Interviewer: The surface this binder covers is a helical face and the neighboring strands of the regulatory protein ArsR from Fluviicola.

The target's sequence is: MPTIKPLDYTPKQISISLLGRAIAHPCRVKMIELLIKYPKLTNKDLAEILHLSKSAIHTHLIKLWDAGLINVSYSPHSLCVEITQEQILNYRKLEAIFNFEQRKTYHLSLLQ

The starting minibinder, 72 residues long, is: NGLTPEEADEIYDEIFNEFIPSFLRRVKKKYGEGVDEAAVLKIAMKIFLRLFDEARDLKELRRMARERAKLV

Folding the sequences together gives this model.
């Protein structure tokens, strides 16, 4: 109730919503996969790898970070981006849901 | 905004390197050294990103970033 405007929703409802937003863009899924492969990258590294502006990377980082999928810290002149083992396991749980759905997409890849 | 991608990257670096550390220092000074630096950084990043949405050119972005830094 009160309690505040965000209290129209529970913390769990908000967290799940932010997770949905975070993975609703293929660039952010690719960013997560890069971070699983290369445990520490900077915003500059991501901009270079993905061929995006630093401001575009900045937007993507905020959405991943708000969802709790990555950690971000400041290092002079850059943002350091990391993913912990717990965060990787959380992402793998999401990925496992889509593995069930990926049976539906096997036909699309075979038809190419 | 009316910035080219190259202008946006150059402005990003210049203002980011001025704004973020200045914002972090001012928040620590005002609220103490025990603040949650990750939470403060996230706020700073959100403010900085909003400035890119609002600014129309390089001069305006620099002016807005400096004014927002003063309000901490």
């Amino acid at each position: 109730m009160p309690t505040i405007k965000p209290l129209d929703y529970t913390p769990k409802q908000i967290s799940i919503s932010l997770l949905g937003r975070a993975i609703a863009h293929p660039c952010r899924v690719k960013m997560i996969e890069l971070l699983i492969k290369y445990p520490k990258l900077t915003n500059k590294d991501l901009a270079e790898i993905l061929h995006l502006s630093k401001s575009a990377i900045h937007t993507h980082l905020i959405k991943l970070w708000d969802a709790g999928l990555i950690n971000v810290s400041y290092s002079p002149h850059s943002l350091c981006v990391e993913i912990t083992q717990e965060q990787i396991l959380n992402y793998r749980k999401l990925e496992a849901i889509f593995n069930f759905e990926q049976r539906k997409t096997y036909h699309l890849s075979l038809l190419q | 905004n009316g910035l080219t991608p190259e202008e946006a990257d150059e402005i990003y670096d210049e203002i980011f390197n001025e704004f973020i550390p200045s914002f972090l220092r001012r928040v620590k000074k005002k609220y103490g050294e025990g603040v949650d630096e990750a939470a403060v950084l996230k706020i700073a990043m959100k403010i900085f990103l909003r400035l890119f949405d609002e600014a129309r050119d390089l001069k305006e972005l620099r002016r807005m970033a400096r004014e927002r830094a003063k309000l901490v």

How do they fit together?

Designer: The binder's first helix runs from the target's K54 across to Y74, while its second lies against the target's H58, I62, W65 and D66. All the structures and binding effects here come from computation, and none is measured. Each round mutates the working design, meaning the best so far.

Interviewer: Does L41V with K42F make this a better binder?

Designer: No, a far worse one, by prediction. The binder's L41 reaches the target's W65, V72, S73, Y74 and L79, whereas valine keeps only Y74. F42 finds new hydrophobic contacts but gives up the salt bridge to the target's D66, and the binder shifts. Either mutation could be responsible.

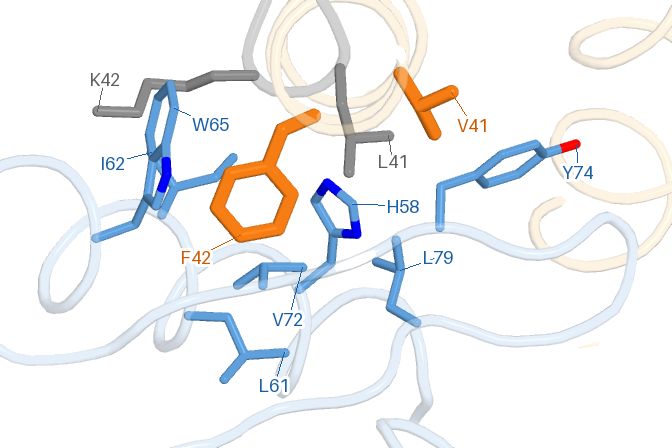
L41V and K42F near the target's W65, Y74 and L79, with old side chains gray, new ones orange and target residues blue. Throughout, dashed lines are the polar contacts of just the one model drawn; the text goes by what most predictions agree on, which may be fewer bonds.

Interviewer: What happens to affinity when K42F comes with K46N?

Designer: Predicted affinity falls steeply. Both original lysines pair with the target's D66, and the variant has no reliable placement. Leaving that acid without a positive partner is a plausible cause.

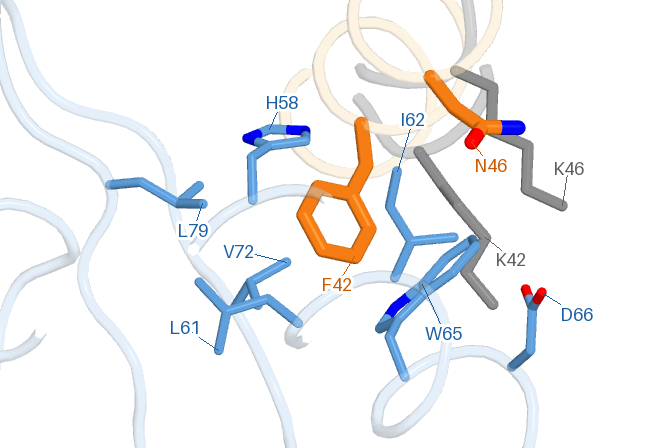
K42F and K46N beside the target's I62, W65 and D66.

Interviewer: Were the binder to carry D13E and I47F, how would it fare?

Designer: Likely far worse, with no dependable modelled arrangement. The binder's D13 forms a salt bridge with the target's K54, while its I47 makes no steady target contact. A longer acid might fit poorly, or phenylalanine might disturb the binder's own packing.

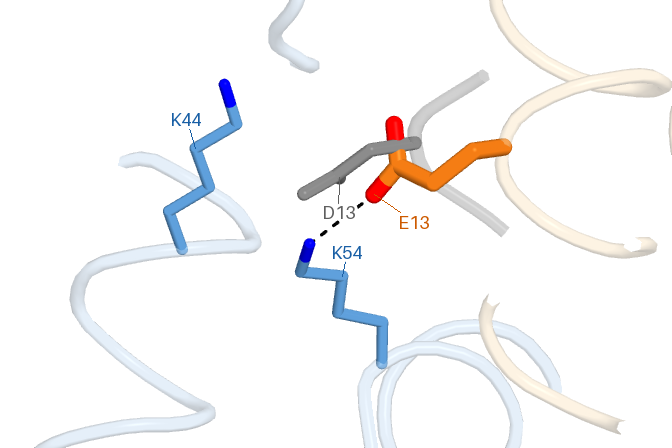
D13E with the target's K44 and K54.

Interviewer: Does the K42L and M45V variant show enhanced affinity?

Designer: No, computed affinity is greatly diminished, and the binding geometry is uncertain. Leucine cannot form a salt bridge with the target's D66, and short, branched valine probably cannot match methionine's reach across the target's H58, I62, W65 and L79.

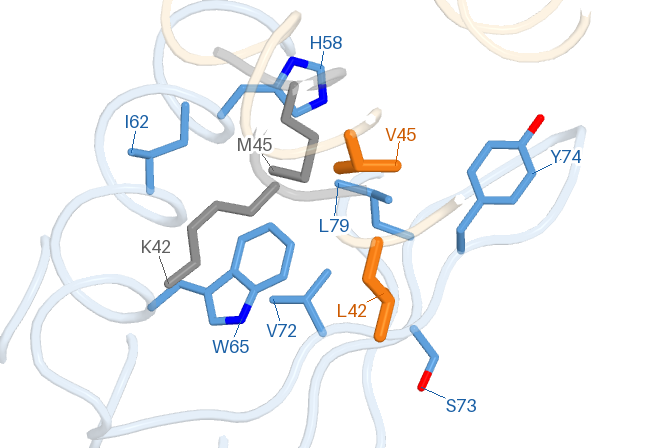
K42L and M45V among the target's H58, I62, W65 and L79.

Interviewer: Do D9I and L49I damage binding?

Designer: They don't; predicted binding improves, and this becomes the working design. The contacts don't readily explain it. I9 loses aspartate's hold on the target's S53 and K54, and I49 keeps the target's H58 but leaves T59 and I62. Elsewhere, amid further losses, the binder's N17 gains a hydrogen bond to the target's Y74.

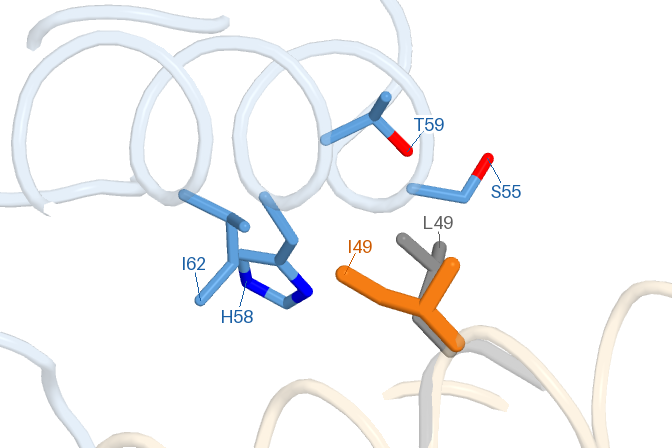
L49I near the target's H58, T59 and I62.

Interviewer: Do K46R and F52Y make it a better binder?

Designer: No, it is predicted to be about the same, so neither is kept. Arginine preserves lysine's contact with the target's I62 and salt bridge to D66, and tyrosine rests against the target's S55 as phenylalanine does.

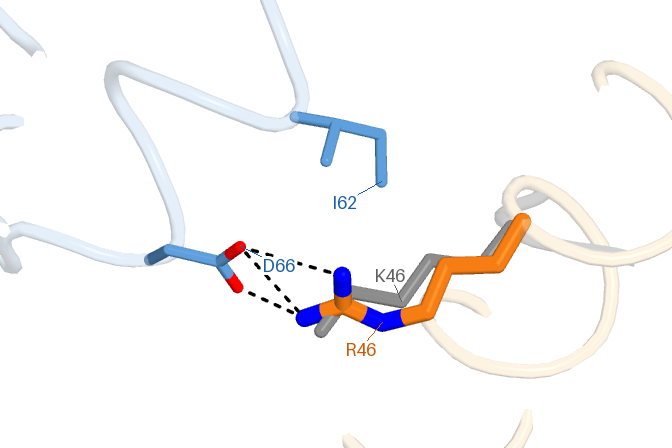
K46R beside the target's I62 and D66.

Interviewer: How does affinity respond to K46H with I49N?

Designer: It drops sharply in the prediction, and no clear binding mode emerges. Histidine, mostly neutral, is probably a poor substitute for lysine beside the target's D66, and polar asparagine replaces a hydrophobic contact with the target's H58.

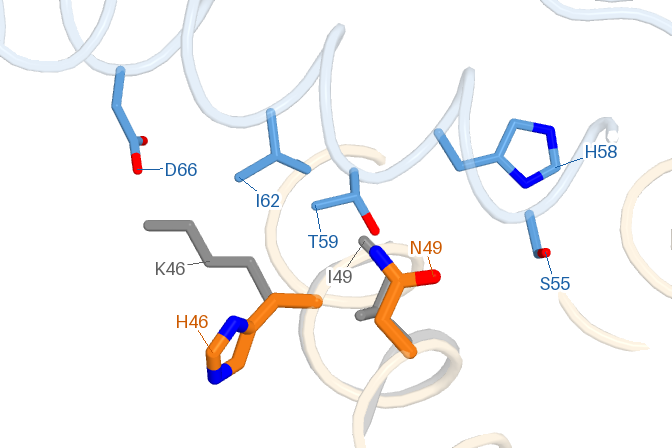
K46H and I49N overlaid on the working design's pose, near the target's H58, I62 and D66.

Interviewer: How would a binder with F16L and A38S fare against the working design?

Designer: Likely worse, the models suggest. The binder's F16 lies against the target's H58 and L79, but leucine only grazes H58. S38 merely brushes the target's W65 and V72, and the binder's M45 loses the target's I62. Lost aromatic packing seems the likelier cause, though it isn't isolated.

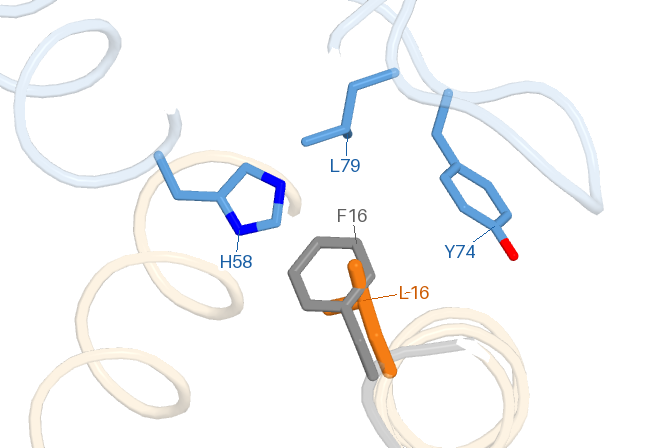
F16L with the target's H58, Y74 and L79.

Interviewer: Is affinity enhanced by L41F with I49A?

Designer: No, it is expected to be much diminished, and the variant cannot be placed with confidence. Phenylalanine may crowd leucine's site between the target's W65 and Y74, while alanine may be too small to reach the target's H58.

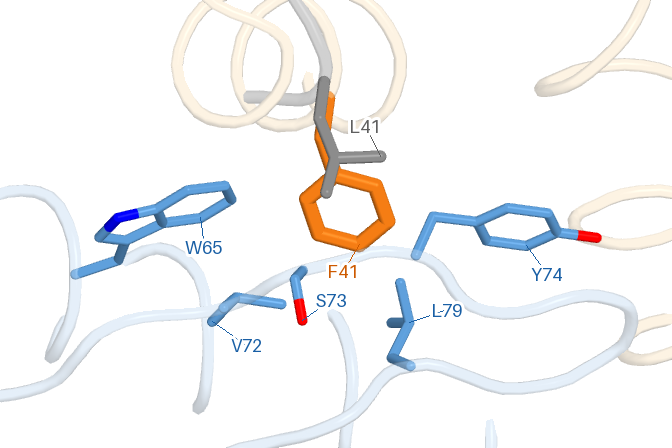
L41F overlaid on the working design's pose, among the target's W65, V72, Y74 and L79.

Interviewer: Does F16I with A38Y harm binding?

Designer: It does; predicted binding suffers badly, leaving no trustworthy structure to inspect. Isoleucine removes the ring that meets the target's H58 and L79, and tyrosine may be too bulky where alanine just skims the target's W65.

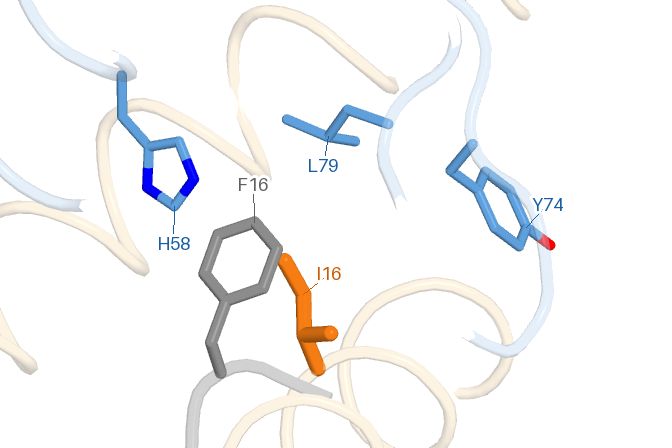
F16I near the target's H58, Y74 and L79.

Interviewer: Is it a better binder with D13L and I20V?

Designer: No, it is computed to be far worse. V20 still meets the target's Y74, but L13 trades the salt bridge with the target's K54 for packing against K44. The binder's E10 now pairs with that K44, yet also approaches the target's like-charged E48. Poorer charge matching may be the cost.

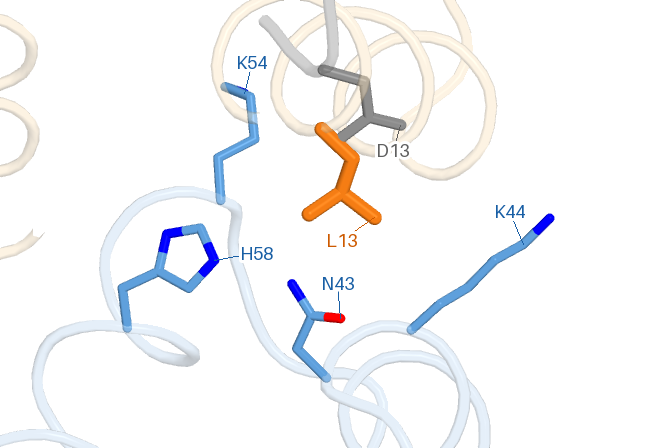
D13L with the target's N43, K44, K54 and H58.

Interviewer: What happens to affinity when F16L and L41F are introduced together?

Designer: Modelled affinity falls a long way, with no convincing placement. Both original side chains touch the target's L79, so shrinking one and enlarging the other apparently doesn't balance out.

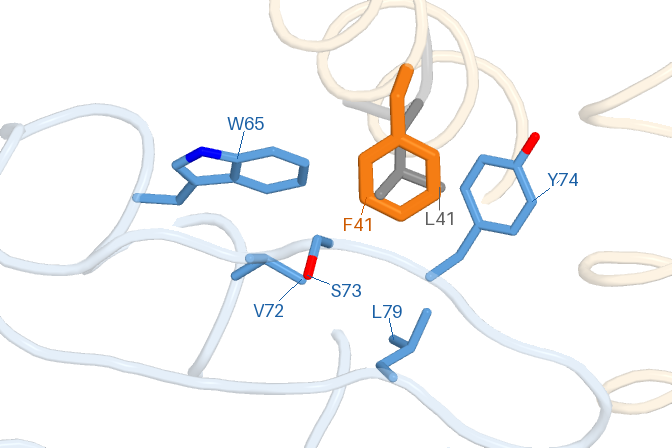
L41F beside the target's W65, Y74 and L79.

Interviewer: Were it to carry I9D and F52Y, how would it do?

Designer: Likely better, by prediction, and this becomes the working design. The restored D9 touches the target's S53 and K54, with a hydrogen bond to that lysine's backbone and a salt bridge to its side chain. Y52 keeps phenylalanine's contact with the target's S55. The contacts point to aspartate, but neither mutation is tried alone.

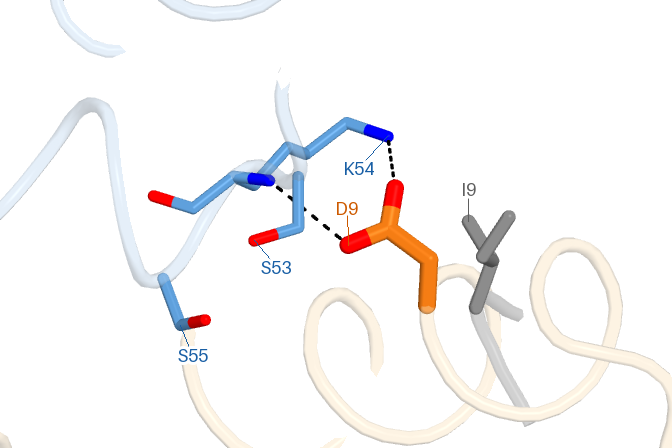
I9D near the target's S53, K54 and S55.

Interviewer: Does the D9E and E10V variant show enhanced affinity over that design?

Designer: No, predicted affinity is comparable, and the working design stays. E9 keeps the hydrogen bond to the target's K54 backbone but loses the salt bridge, while the binder's I49 picks up the target's I62, perhaps compensating. Binder position 10 has no steady contact either way.

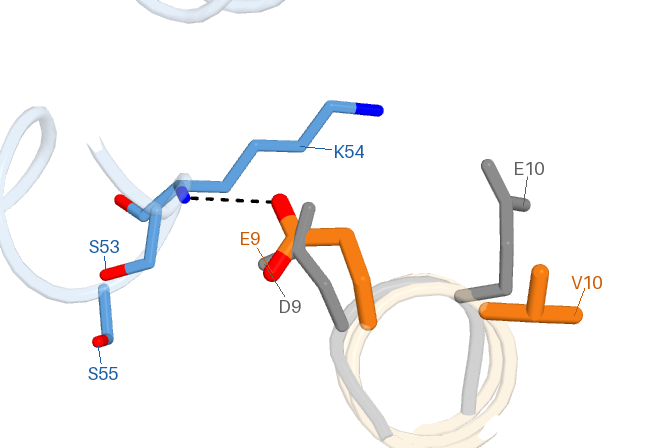
D9E and E10V with the target's S53, K54 and S55.

Interviewer: Is binding damaged by L41S with I49K?

Designer: It is; computed binding suffers severely, and the binder's position is unresolved. Serine probably leaves the hydrophobic site around the target's W65 and L79 underfilled, and lysine puts a charge where isoleucine meets the target's H58.

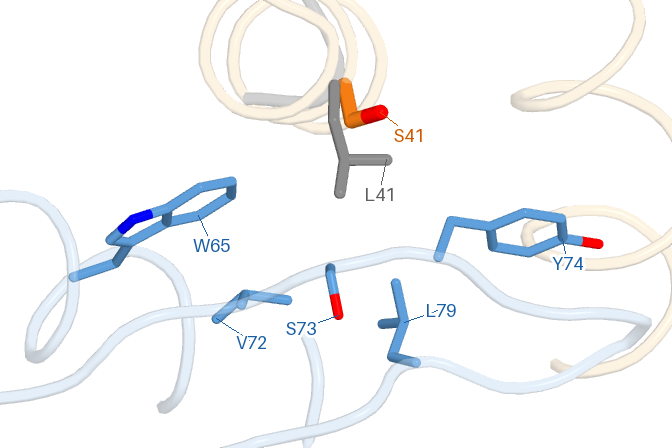
L41S overlaid on the working design's pose, near the target's W65, V72, Y74 and L79.

Interviewer: Do D13N and I49L make a better binder?

Designer: No, the prediction is about the same, so they aren't carried forward. N13 loses aspartate's salt bridge, which in this design is with the target's K44, but still lies against K54. Leucine touches the target's H58 as isoleucine does. That salt bridge seems dispensable, at least in this pairing.

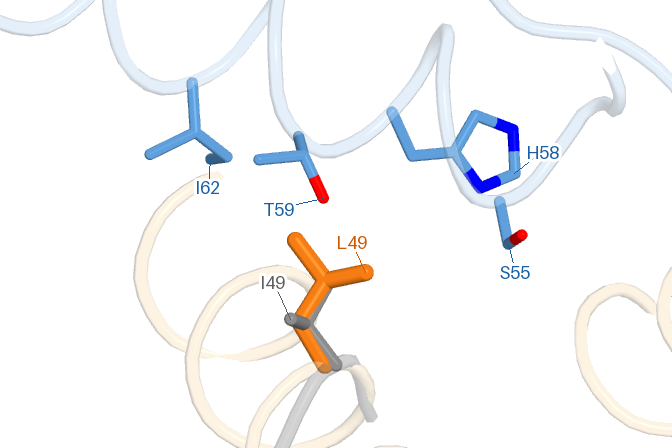
I49L beside the target's H58, T59 and I62.

Interviewer: Where does affinity go with A38I and K42N?

Designer: Far down, in the models. I38 goes beyond alanine's light touch to engage the target's W65, V72, S73 and Y74. N42 leaves the target's W65 and D66 for I62 and a hydrogen bond to H58. The binder shifts, and its L41 loses the target's W65. The new contacts apparently cannot replace the old arrangement.

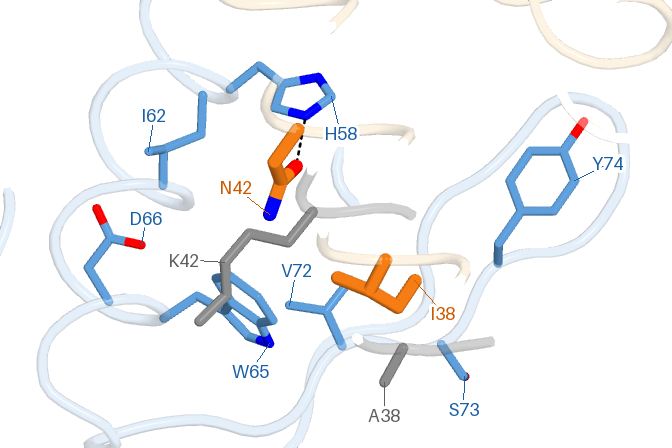
A38I and K42N among the target's H58, W65, D66 and Y74.

Interviewer: How would the binder fare with D9Y and F16Y?

Designer: It is expected to fare far worse. Y9 still touches the target's S53 and K54 but loses both the hydrogen bond and the salt bridge. Y16 retains the target's H58 and L79. Since an improved design carries isoleucine at position 9, those lost bonds seem an incomplete explanation; tyrosine's bulk there, or a poorly accommodated hydroxyl at 16, may matter.

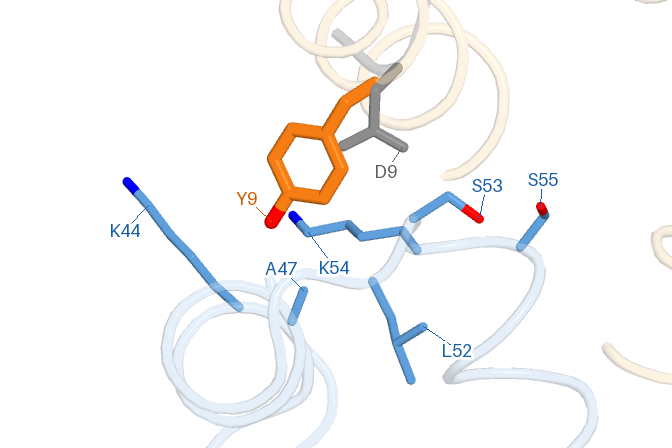
D9Y near the target's K44, S53 and K54.

Interviewer: Which design comes out best overall?

Designer: The one from the I9D and F52Y round: NGLTPEEADEIYDEIFNEFIPSFLRRVKKKYGEGVDEAAVLKIAMKIFIRLYDEARDLKELRRMARERAKLV

With position 9 back to aspartate, it differs from the start only by L49I and F52Y. It is predicted to bind far better, with a confidently modelled interface, although the contacts of those two residues don't explain so large a gain.

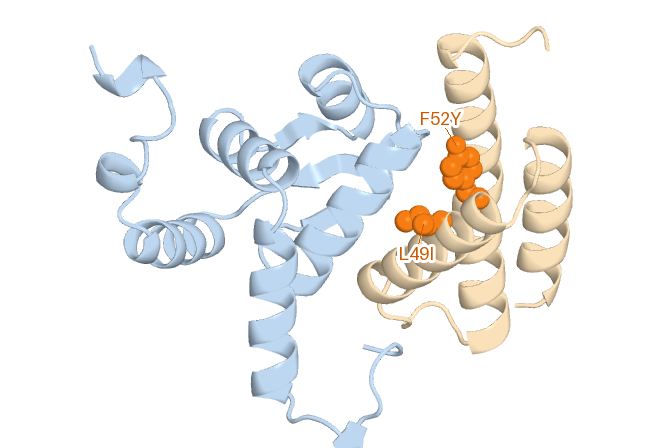
The whole final complex, with the target pale blue, the binder pale orange, and the L49I and F52Y side chains as orange spheres.

Interviewer: So what does this target want from a binder?

Designer: The predictions favor a closely fitted hydrophobic center with complementary charges on either side. In the center, they prefer the binder's L41 against the target's W65 and strands, and its F16 and M45 against the target's H58 and L79. Isoleucine or leucine suits binder position 49, and an aromatic ring suits 52. The binder's Y12, N17 and P21 also contact the target but are never varied.

On one side, they favor positive residues facing the target's D66: lysine at binder position 42, and lysine or arginine at 46. On the other, near the target's K44 and K54, they favor an acid at binder position 9, though it isn't essential, and aspartate or asparagine at 13.

They argue against resizing binder residues 16, 41 or 45, adding bulk at 38, removing the charge at 42 or 46, and making 49 tiny or polar. Because the mutations all come in pairs, each of these preferences is an inference.